# Reading side-chain swaps at an antibody interface with KhpA

Target, the RNA-binding protein KhpA from Bacillaceae: MGQTIELVKTLVKALVEHPEEVHVTEQVQEREVRFRLTVHPEDIRHVIGRRGRTIQAIRTVVAAAMASPGMRIHLEVHQREGVEE

Starting antibody Fv: VH: QVQLLESGGKLVKPGGSLRLSCAASGFTYNVDEEIWIRQAPGKGLEWISYIDPDGDEIIYADSLMGRFTISRDNAKNSLYLQMNSLRTEDTAVYYCARDHLTYTPSGGYGFVYDHWGQGTLVTVSS VL: DIVMTQSPLSLPVTPGEPASISCRSSQSLLDSNGLNYLEWYLQKPGQSPQLLIYLASERASGVPDRFSGSGSGTDFTLKISRVEAEDAGVYYCMQGLEDVETFGGGTKVEIK

The two are predicted to dock like this:
């Protein structure tokens, strides 16, 4: 679990122009892990990719690294201005 | 107030060329993706082209056969569609739209065409 | 190419009655994260299209509660619980899963 958050950070920082503004938090629930990513507004598209393709690829790599069957993984990308309402 | 306004549609002869413009205001233009969609008279909607905020990734529908070029000028908040070798089947109203990131209540994301221009009519006829 | 098929092609509705529009895709629109990349648009007479629903069931900002989307995979439904005169127009579904996105053929809702 903690090693997985570092993988998420590493992948996201490699995709962005402002890696120093990347923040990731993890919330673990019964059958779900939710990673909340905060990035510079200019970098949101680099993390998500067109129609979500890049963030989907990140989810696939992270899921493989967790090796936790039945665990749903959510990656939520937010601007550094705050939480989604 | 998000606004998109297409211009440049007119009557042209087959084989001709035409450049459409889409002026944008009311949002941060250089973070949104831009698209062109067209609608032939009495017909449905057809997605035709996409350009990312930096202009680095461009996608065209195969039906265009390399005849159209999308571009953007972020300093002018403008999207362009250069149309060459026009055919009668290119007759349509051309819309620009933004592909905007939207967050869901469930904590996910969506990319949606939430704002469209009013359209500009291109007629290709001899 | 993902083919989007809508039915019915035309739907006359009495004001105050419910309406239901079907959209079927040739391939699943469900991704590995449980999201369905299906959108619904309304084009009122003489107007440009407007977004109603995204991710199959999420209502766009400003869209009234009477509109709801449901479905998953290849079968999707847009419902209007009580049709109003202003709901007349052509409804389109669209898949946003592939690079080249595709619309359904449209369903014309007419007020009788």
């Amino acid at each position: 679990m903690g090693q997985t958050i570092e993988l998420v950070k590493t992948l996201v920082k490699a995709l962005v122009e402002h890696p120093e503004e990347v923040h990731v938090t993890e919330q673990v629930q019964e059958r779900e892990v939710r990673f909340r990513l905060t990035v510079h507004p200019e970098d949101i598209r680099h993390v998500i990719g067109r129609r979500g393709r890049t963030i989907q690829a990140i989810r696939t790599v992270v899921a493989a690294a967790m090796a936790s069957p039945g665990m749903r993984i959510h990656l939520e990308v937010h601007q550094r201005e705050g939480v989604e309402e | 107030q998000v606004q998109l306004l297409e211009s440049g549609g007119k009557l042209v002869k087959p084989g001709g060329s035409l450049r459409l413009s889409c002026a944008a205001s009311g949002f941060t233009y250089n973070v949104d993706e831009e698209i062109w969609i067209r609608q032939a008279p009495g017909k449905g909607l057809e997605w035709i082209s996409y350009i990312d905020p930096d202009g680095d990734e461009i996608i065209y529908a195969d039906s265009l056969m390399g005849r159209f070029t999308i571009s953007r000028d972020n300093a002018k908040n403008s999207l362009y569609l250069q149309m060459n070798s026009l055919r009668t089947e290119d007759t349509a109203v051309y819309y620009c739209a933004r592909d905007h990131l939207t967050y869901t209540p469930s904590g996910g994301y969506g990319f949606v065409y939430d704002h469209w221009g009013q359209g500009t009519l291109v007629t290709v006829s001899s | 190419d993902i083919v989007m098929t809508q039915s019915p092609l035309s739907l006359p509705v009495t004001p105050g009655e419910p309406a239901s529009i079907s959209c079927r895709s040739s391939q699943s629109l469900l991704d590995s994260n449980g999201l369905n990349y299906l959108e619904w648009y309304l084009q009122k007479p003489g107007q440009s299209p407007q977004l109603l629903i995204y991710l199959a069931s999420e209502r766009a900002s400003g869209v009234p509660d009477r509109f709801s989307g449901s479905g998953s995979g290849t079968d999707f439904t847009l419902k209007i619980s009580r049709v109003e005169a202003e709901d007349a127009g052509v409804y389109y579904c669209m898949q946003g899963l592939e690079d080249v996105e595709t619309f359904g053929g449209g369903t014309k809702v007419e007020i009788k």

The site centres on a loop, G49 to G52, that carries R50 and R51. Neighbouring helices add R45, R53, R59, polar E42 and Q56, and hydrophobic I44 and I48. Beside them runs a strand, L75 to H78, followed by Q79.

Target residues have no prefix, while H: and L: mark the antibody's heavy and light chains, each numbered sequentially. All structures and outcomes here are computed by a model, so they are plausible but untested. Each mutant is built on the running best, initially the starting design.

## H:Y50→E + L:D31→L

Problem: What happens when CDR-H2 gains an acid and CDR-L1 loses one?

Solution: The pair is predicted to be neutral and is not kept. H:E50 lies against R50 as the tyrosine did and adds a salt bridge, while H:L31 settles against Q56. H:E33 switches its salt bridge from R45 to R50, so the gain may be partly a trade.

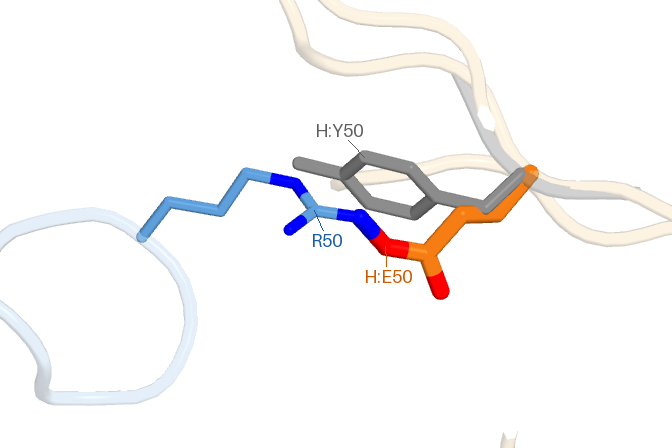
H:Y50→E beside R50, with the old binder overlaid on the new pose, the old side chain gray, the new one orange and target residues blue. Dashes in these pictures mark polar contacts in a single prediction; the discussion ignores those that don't recur across predictions.

## H:Y50→F + H:D54→T + H:L101→P + L:G96→L

Problem: How does a less polar surface fare, with a proline in CDR-H3?

Solution: Predicted binding is about the same, and the starting design stays. H:F50, H:P101 and L:L96 only graze the target, giving up packing on R50, I44 and I48 and a backbone hydrogen bond to R51. In the shifted pose, H:T54 meets R45 and H:Y103 meets E76, perhaps compensating.

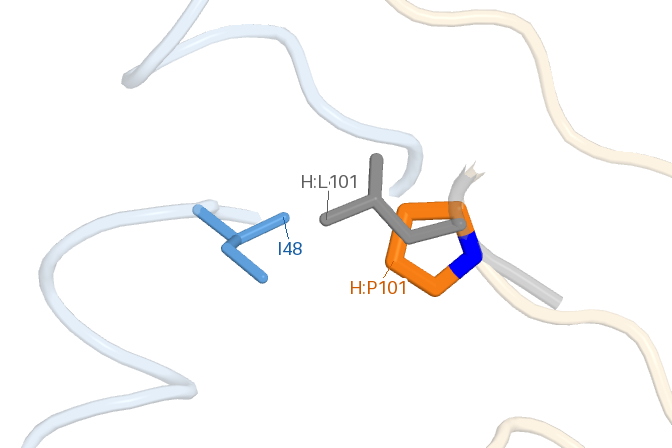
H:L101→P near I48, with the old binder overlaid on the new pose.

## H:D32→N + L:L35→I

Problem: What follows from an amide in CDR-H1 and a leucine isomer in CDR-L1?

Solution: The mutant performs on a par in silico and is set aside. H:N32 loses the salt bridge to R45, and light position 35 has no stable contact either way. That bridge appears dispensable.

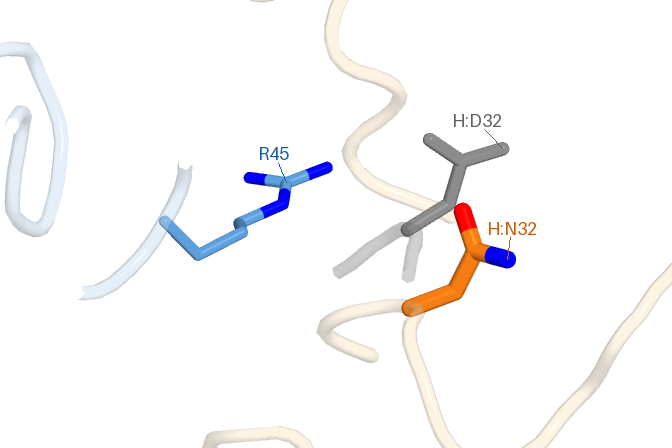
H:D32→N beside R45.

## L:L35→R + L:E98→I

Problem: What does a more positive light chain do?

Solution: By the model, binding is about as likely as before, so nothing carries forward. L:R35 finds no lasting partner, and L:I98 loses a backbone hydrogen bond to R53. New salt bridges from H:E33 and H:D99 to R50 may offset this.

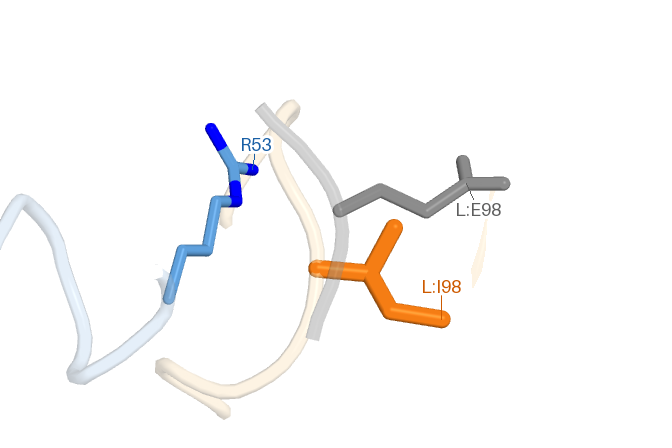
L:E98→I near R53.

## H:G107→N + H:Y113→D + L:G96→T + L:E98→P

Problem: What if CDR-H3 and CDR-L3 change together?

Solution: The predicted effect is neutral, leaving the running best unchanged. H:N107 skims the strand, and H:D113 loses a faint contact with R51. As the pose shifts, L:T96 makes its backbone hydrogen bond to R53 instead of R51, while L:P98 gives up its own to R53.

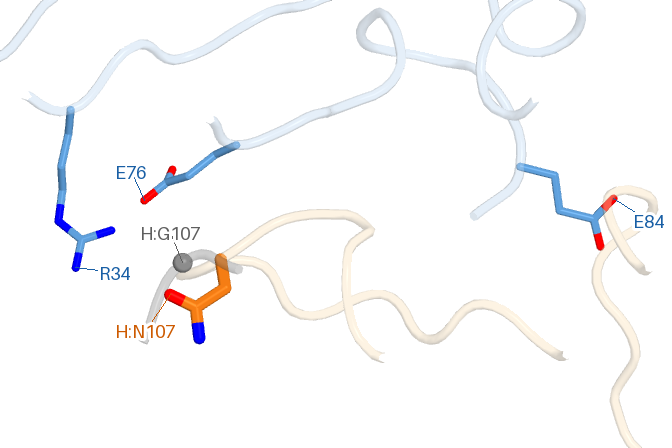
H:G107→N with R34, E76 and E84.

## H:G108→Q + H:Y109→W

Problem: How do larger side chains at adjacent CDR-H3 positions fare?

Solution: They are predicted to improve binding, and this mutant becomes the running best. The tyrosine rested on I48, G52 and I55. H:W109 spans I44, I48, V77 and Q79 and hydrogen-bonds to the V77 backbone. Its broad indole ring, with an NH donor, seems suited to a hydrophobic patch beside a strand. H:Q108 makes no stable contact, though replacing glycine could help shape the loop.

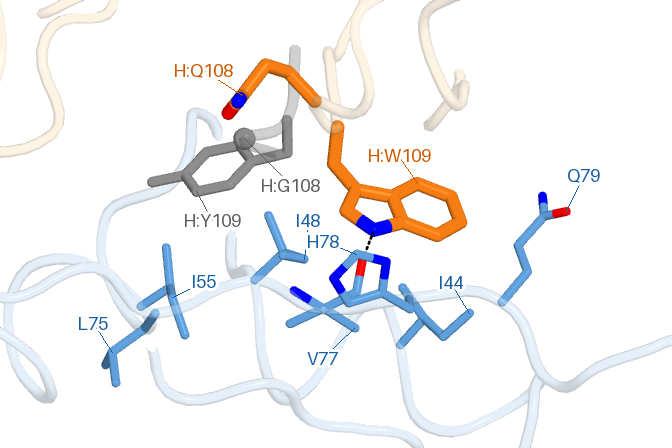
H:G108→Q + H:Y109→W among I44, I48, I55, V77 and Q79.

## H:Y50→V + H:Y103→T

Problem: What comes of trading heavy-chain tyrosines for small branched residues?

Solution: The mutant roughly matches the running best in silico and is not kept. Packing on R50 and Q79 fades at the swapped positions, but H:E33 turns from R45 to R50 and H:L101 reaches I48. Neither ring looks essential.

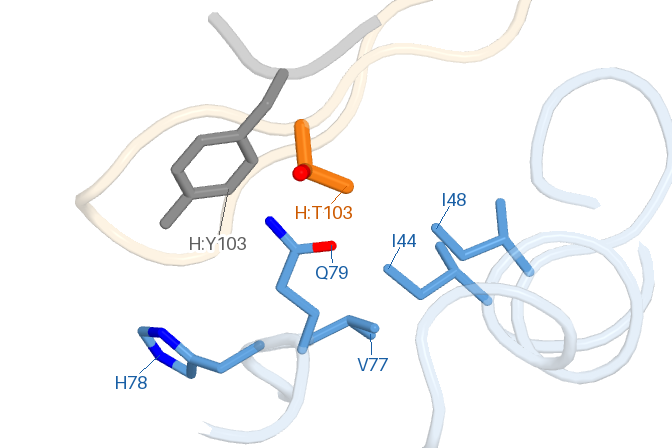
H:Y103→T near I44, I48, V77 and Q79.

## H:L101→H + H:W109→S

Problem: How does a more polar CDR-H3 compare?

Solution: It underperforms in silico and is discarded. Serine scarcely reaches I48 and loses the tryptophan's other contacts. H:H101 moves from I44 and R45 to I48 as the pose shifts. Uncovering the hydrophobic patch is a likely cost, though either swap could contribute.

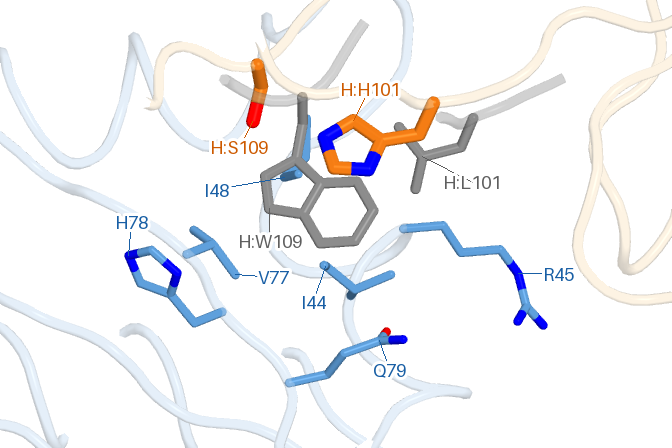
H:L101→H + H:W109→S with I44, R45, I48 and V77.

## H:W109→F + L:Y37→D

Problem: What about phenylalanine in CDR-H3 with an acid in CDR-L1?

Solution: This pair is predicted to be deleterious, so the running best stands. In a shifted pose, H:F109 lies on G52 and I55, and its ring has no donor for V77. L:D37 forms a salt bridge with R51 but loses the tyrosine's packing and its hydrogen bond to that residue's backbone. The added charge pairing apparently cannot cover the losses.

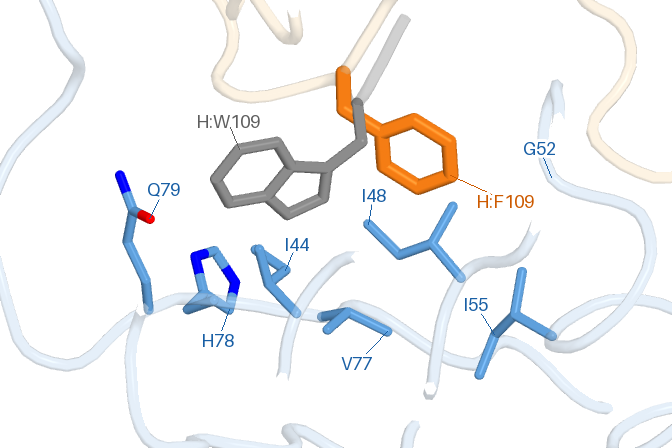
H:W109→F with I44, I48, G52, I55 and V77.

## H:D32→Q + H:L101→T + H:F111→L + L:Y37→R

Problem: What results from smaller CDR-H3 residues and more positive charge elsewhere?

Solution: The mutant is less likely to bind, by the model, and is dropped. It cannot be placed reliably, so its contacts are unknown. Previously H:D32 paired with R45, H:L101 touched I44 and R45, H:F111 covered G49 to R51, and L:Y37 held R51. An arginine facing R51 might be repelled, but that is conjecture.

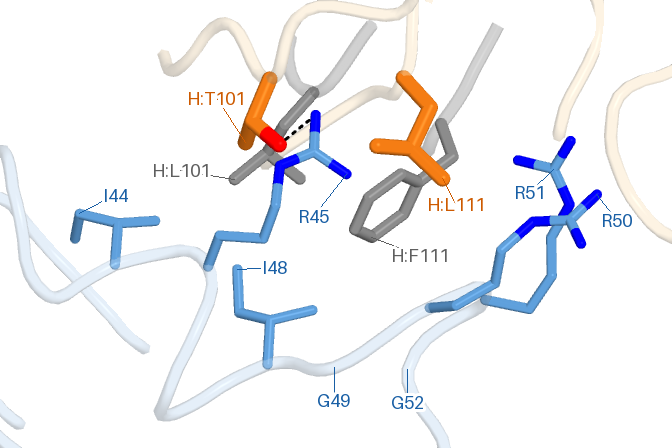
H:L101→T + H:F111→L with I44, R45, G49, R50 and R51.

## H:V31→K + H:E33→D + L:N33→A + L:L97→V

Problem: What does a CDR-H1 lysine do alongside several shortened side chains?

Solution: The combination outperforms in silico and becomes the running best. Where valine had no stable contact, H:K31 packs against E42 and forms a salt bridge, using an acid on a largely basic site. H:D33 loosens from R45, L:A33 only brushes Q56, and L:V97 keeps the backbone bond to R53. The lysine is an appealing explanation, but it is not tested alone.

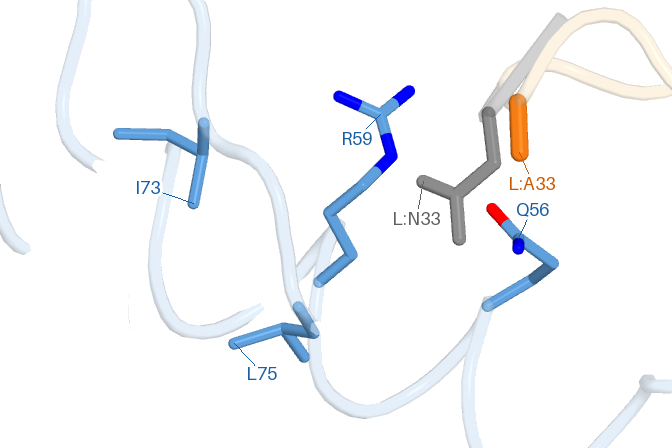
L:N33→A near Q56, R59, I73 and L75.

## H:Y103→P + L:G96→D

Problem: What happens with proline in CDR-H3 and aspartate in CDR-L3?

Solution: The swaps are predicted to stabilize the complex, and both join the running best. L:D96 turns a glancing contact with R51 into a salt bridge and a backbone hydrogen bond, while H:D99 and H:F111 release that arginine. H:P103 largely leaves Q79, but H:G107 now bonds backbone to backbone with V77, and H:Q108 bonds to the L75 backbone. Proline may help align the loop with the strand.

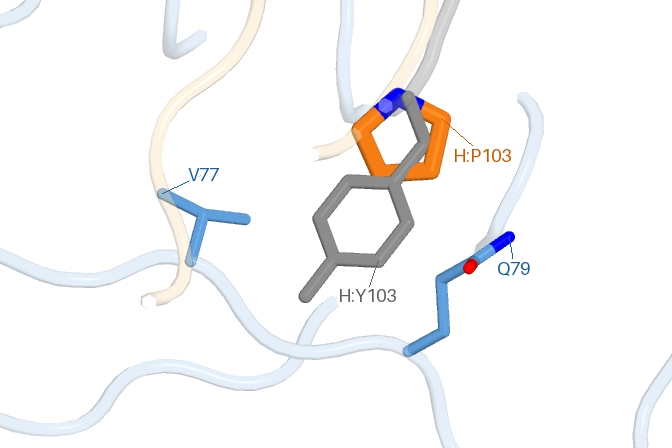
H:Y103→P near V77 and Q79.

## H:W109→Y + L:E101→D

Problem: How do conservative swaps in CDR-H3 and CDR-L3 fare?

Solution: They are predicted to impair binding and are not kept. H:Y109 retains most of the tryptophan's contacts but misses Q79. The shorter L:D101 holds R51 but loses R50, and L:Y37 also releases R51. Reach may matter even when the chemistry is similar.

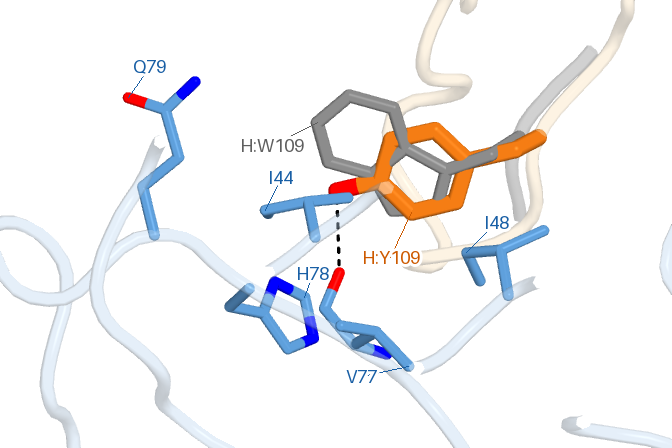
H:W109→Y with I44, I48, V77 and Q79.

## H:P103→D + L:E98→F

Problem: What if CDR-H3 gains an acid while CDR-L3 trades one for a ring?

Solution: The mutant underperforms by a wide margin in silico and is discarded. H:D103 has no stable partner, and L:F98 loses the backbone bond to R51. The salt bridge from H:K31 to E42 goes too, as does H:W109's packing on Q79. Both positions tolerated other swaps earlier, so the local contacts do not explain so large a drop.

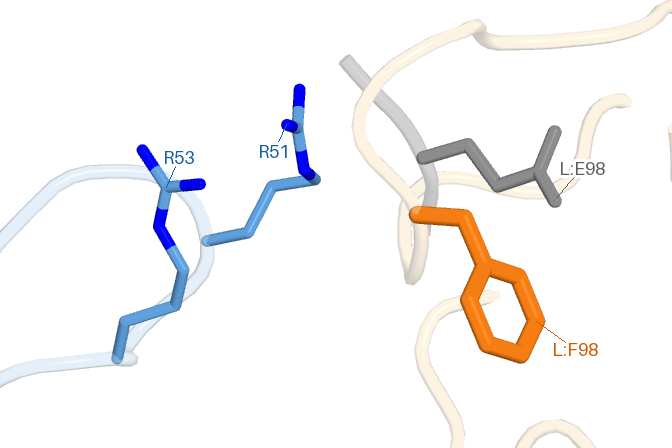
L:E98→F beside R51 and R53.

## H:W109→Y + L:D96→A

Problem: How does the CDR-H3 tyrosine do when paired with alanine in CDR-L3?

Solution: By the model, this mutant is far less likely to bind, and the running best stays. H:Y109 loses Q79 and the hydrogen bond to V77. L:A96 touches R51 without the salt bridge or backbone bond, although H:D99 pairs with that arginine again. The tyrosine's milder outcome with L:E101→D suggests that losing L:D96 is costly.

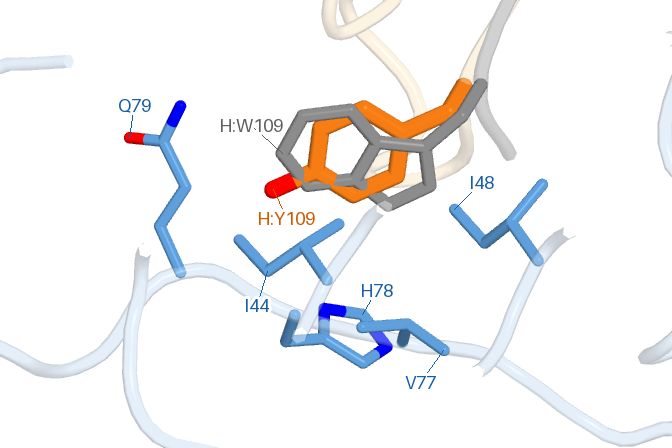
H:W109→Y beside I44, I48, V77, H78 and Q79.

## H:Q108→V + H:W109→Y + L:A33→N + L:D96→S

Problem: And if valine, asparagine and serine accompany that tyrosine?

Solution: The set is predicted to destabilize the complex severely and is dropped. H:V108 rests on E76, and L:N33 takes over the bond to L75. H:Y109 packs broadly, yet neither it nor H:G107 hydrogen-bonds to V77. L:S96 touches R51 but cannot pair with its charge. Packing seems a poor substitute for these polar contacts.

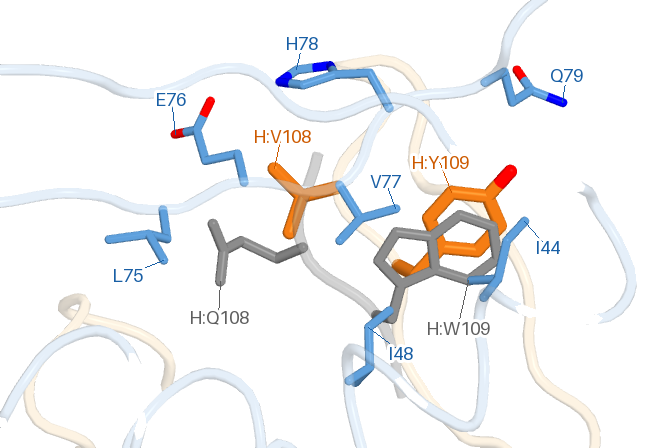
H:Q108→V + H:W109→Y with I44, I48 and L75 to Q79.

## L:S32→D + L:Y37→D

Problem: What do extra acids in CDR-L1 bring?

Solution: Their predicted effect is deleterious, and neither is kept. L:D32 trades a hydrogen bond to Q56 for packing there and a backbone bond to R59. L:D37 loses the tyrosine's hold on R51, and H:K31 loses its bridge to E42. Even on a basic target, negative charge appears to need the right placement.

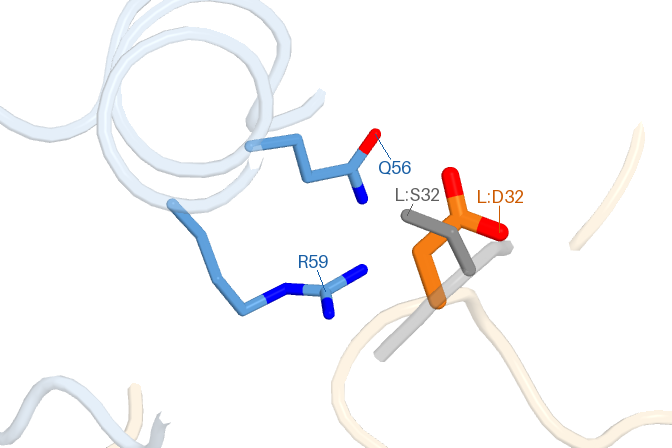
L:S32→D beside Q56 and R59.

## The overall best design

The best design combines H:V31→K + H:E33→D + H:Y103→P + H:G108→Q + H:Y109→W + L:N33→A + L:G96→D + L:L97→V. It far outperforms the start in silico, and its interface is predicted with moderate confidence.

Final sequences: VH: QVQLLESGGKLVKPGGSLRLSCAASGFTYNKDDEIWIRQAPGKGLEWISYIDPDGDEIIYADSLMGRFTISRDNAKNSLYLQMNSLRTEDTAVYYCARDHLTPTPSGQWGFVYDHWGQGTLVTVSS VL: DIVMTQSPLSLPVTPGEPASISCRSSQSLLDSAGLNYLEWYLQKPGQSPQLLIYLASERASGVPDRFSGSGSGTDFTLKISRVEAEDAGVYYCMQDVEDVETFGGGTKVEIK

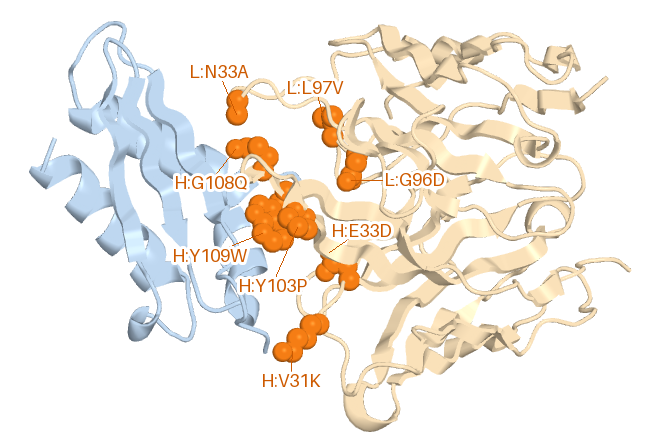
The final complex, with the target pale blue, the binder pale orange and side chains that differ from the start as orange spheres.

## What KhpA wants from a binder

Because swaps always come in groups, these preferences are inferences. The predictions favor tryptophan at heavy position 109, covering I44, I48, V77 and Q79 while bonding to the V77 backbone. Around it, H:G107 and H:Q108 hydrogen-bond along the strand, possibly helped by H:P103. Hydrophobic H:L101 and H:F111 cover the adjoining helix and loop.

At the arginines, the predictions favor well-placed acids: L:D96 for R51, the longer L:E101 for R50 and R51, and L:D99 for R53. Aromatic L:Y37 also holds R51, and a positive residue, H:K31, suits E42. Salt bridges to R45 and the ring of H:Y50 seem more negotiable.

The predictions disfavor mutants that shrink H:W109, replace L:Y37 with a charged residue, remove the charge of L:D96, or combine H:P103→D + L:E98→F. They favor acids that reach a particular arginine while leaving the aromatic contacts of H:W109 and L:Y37 intact.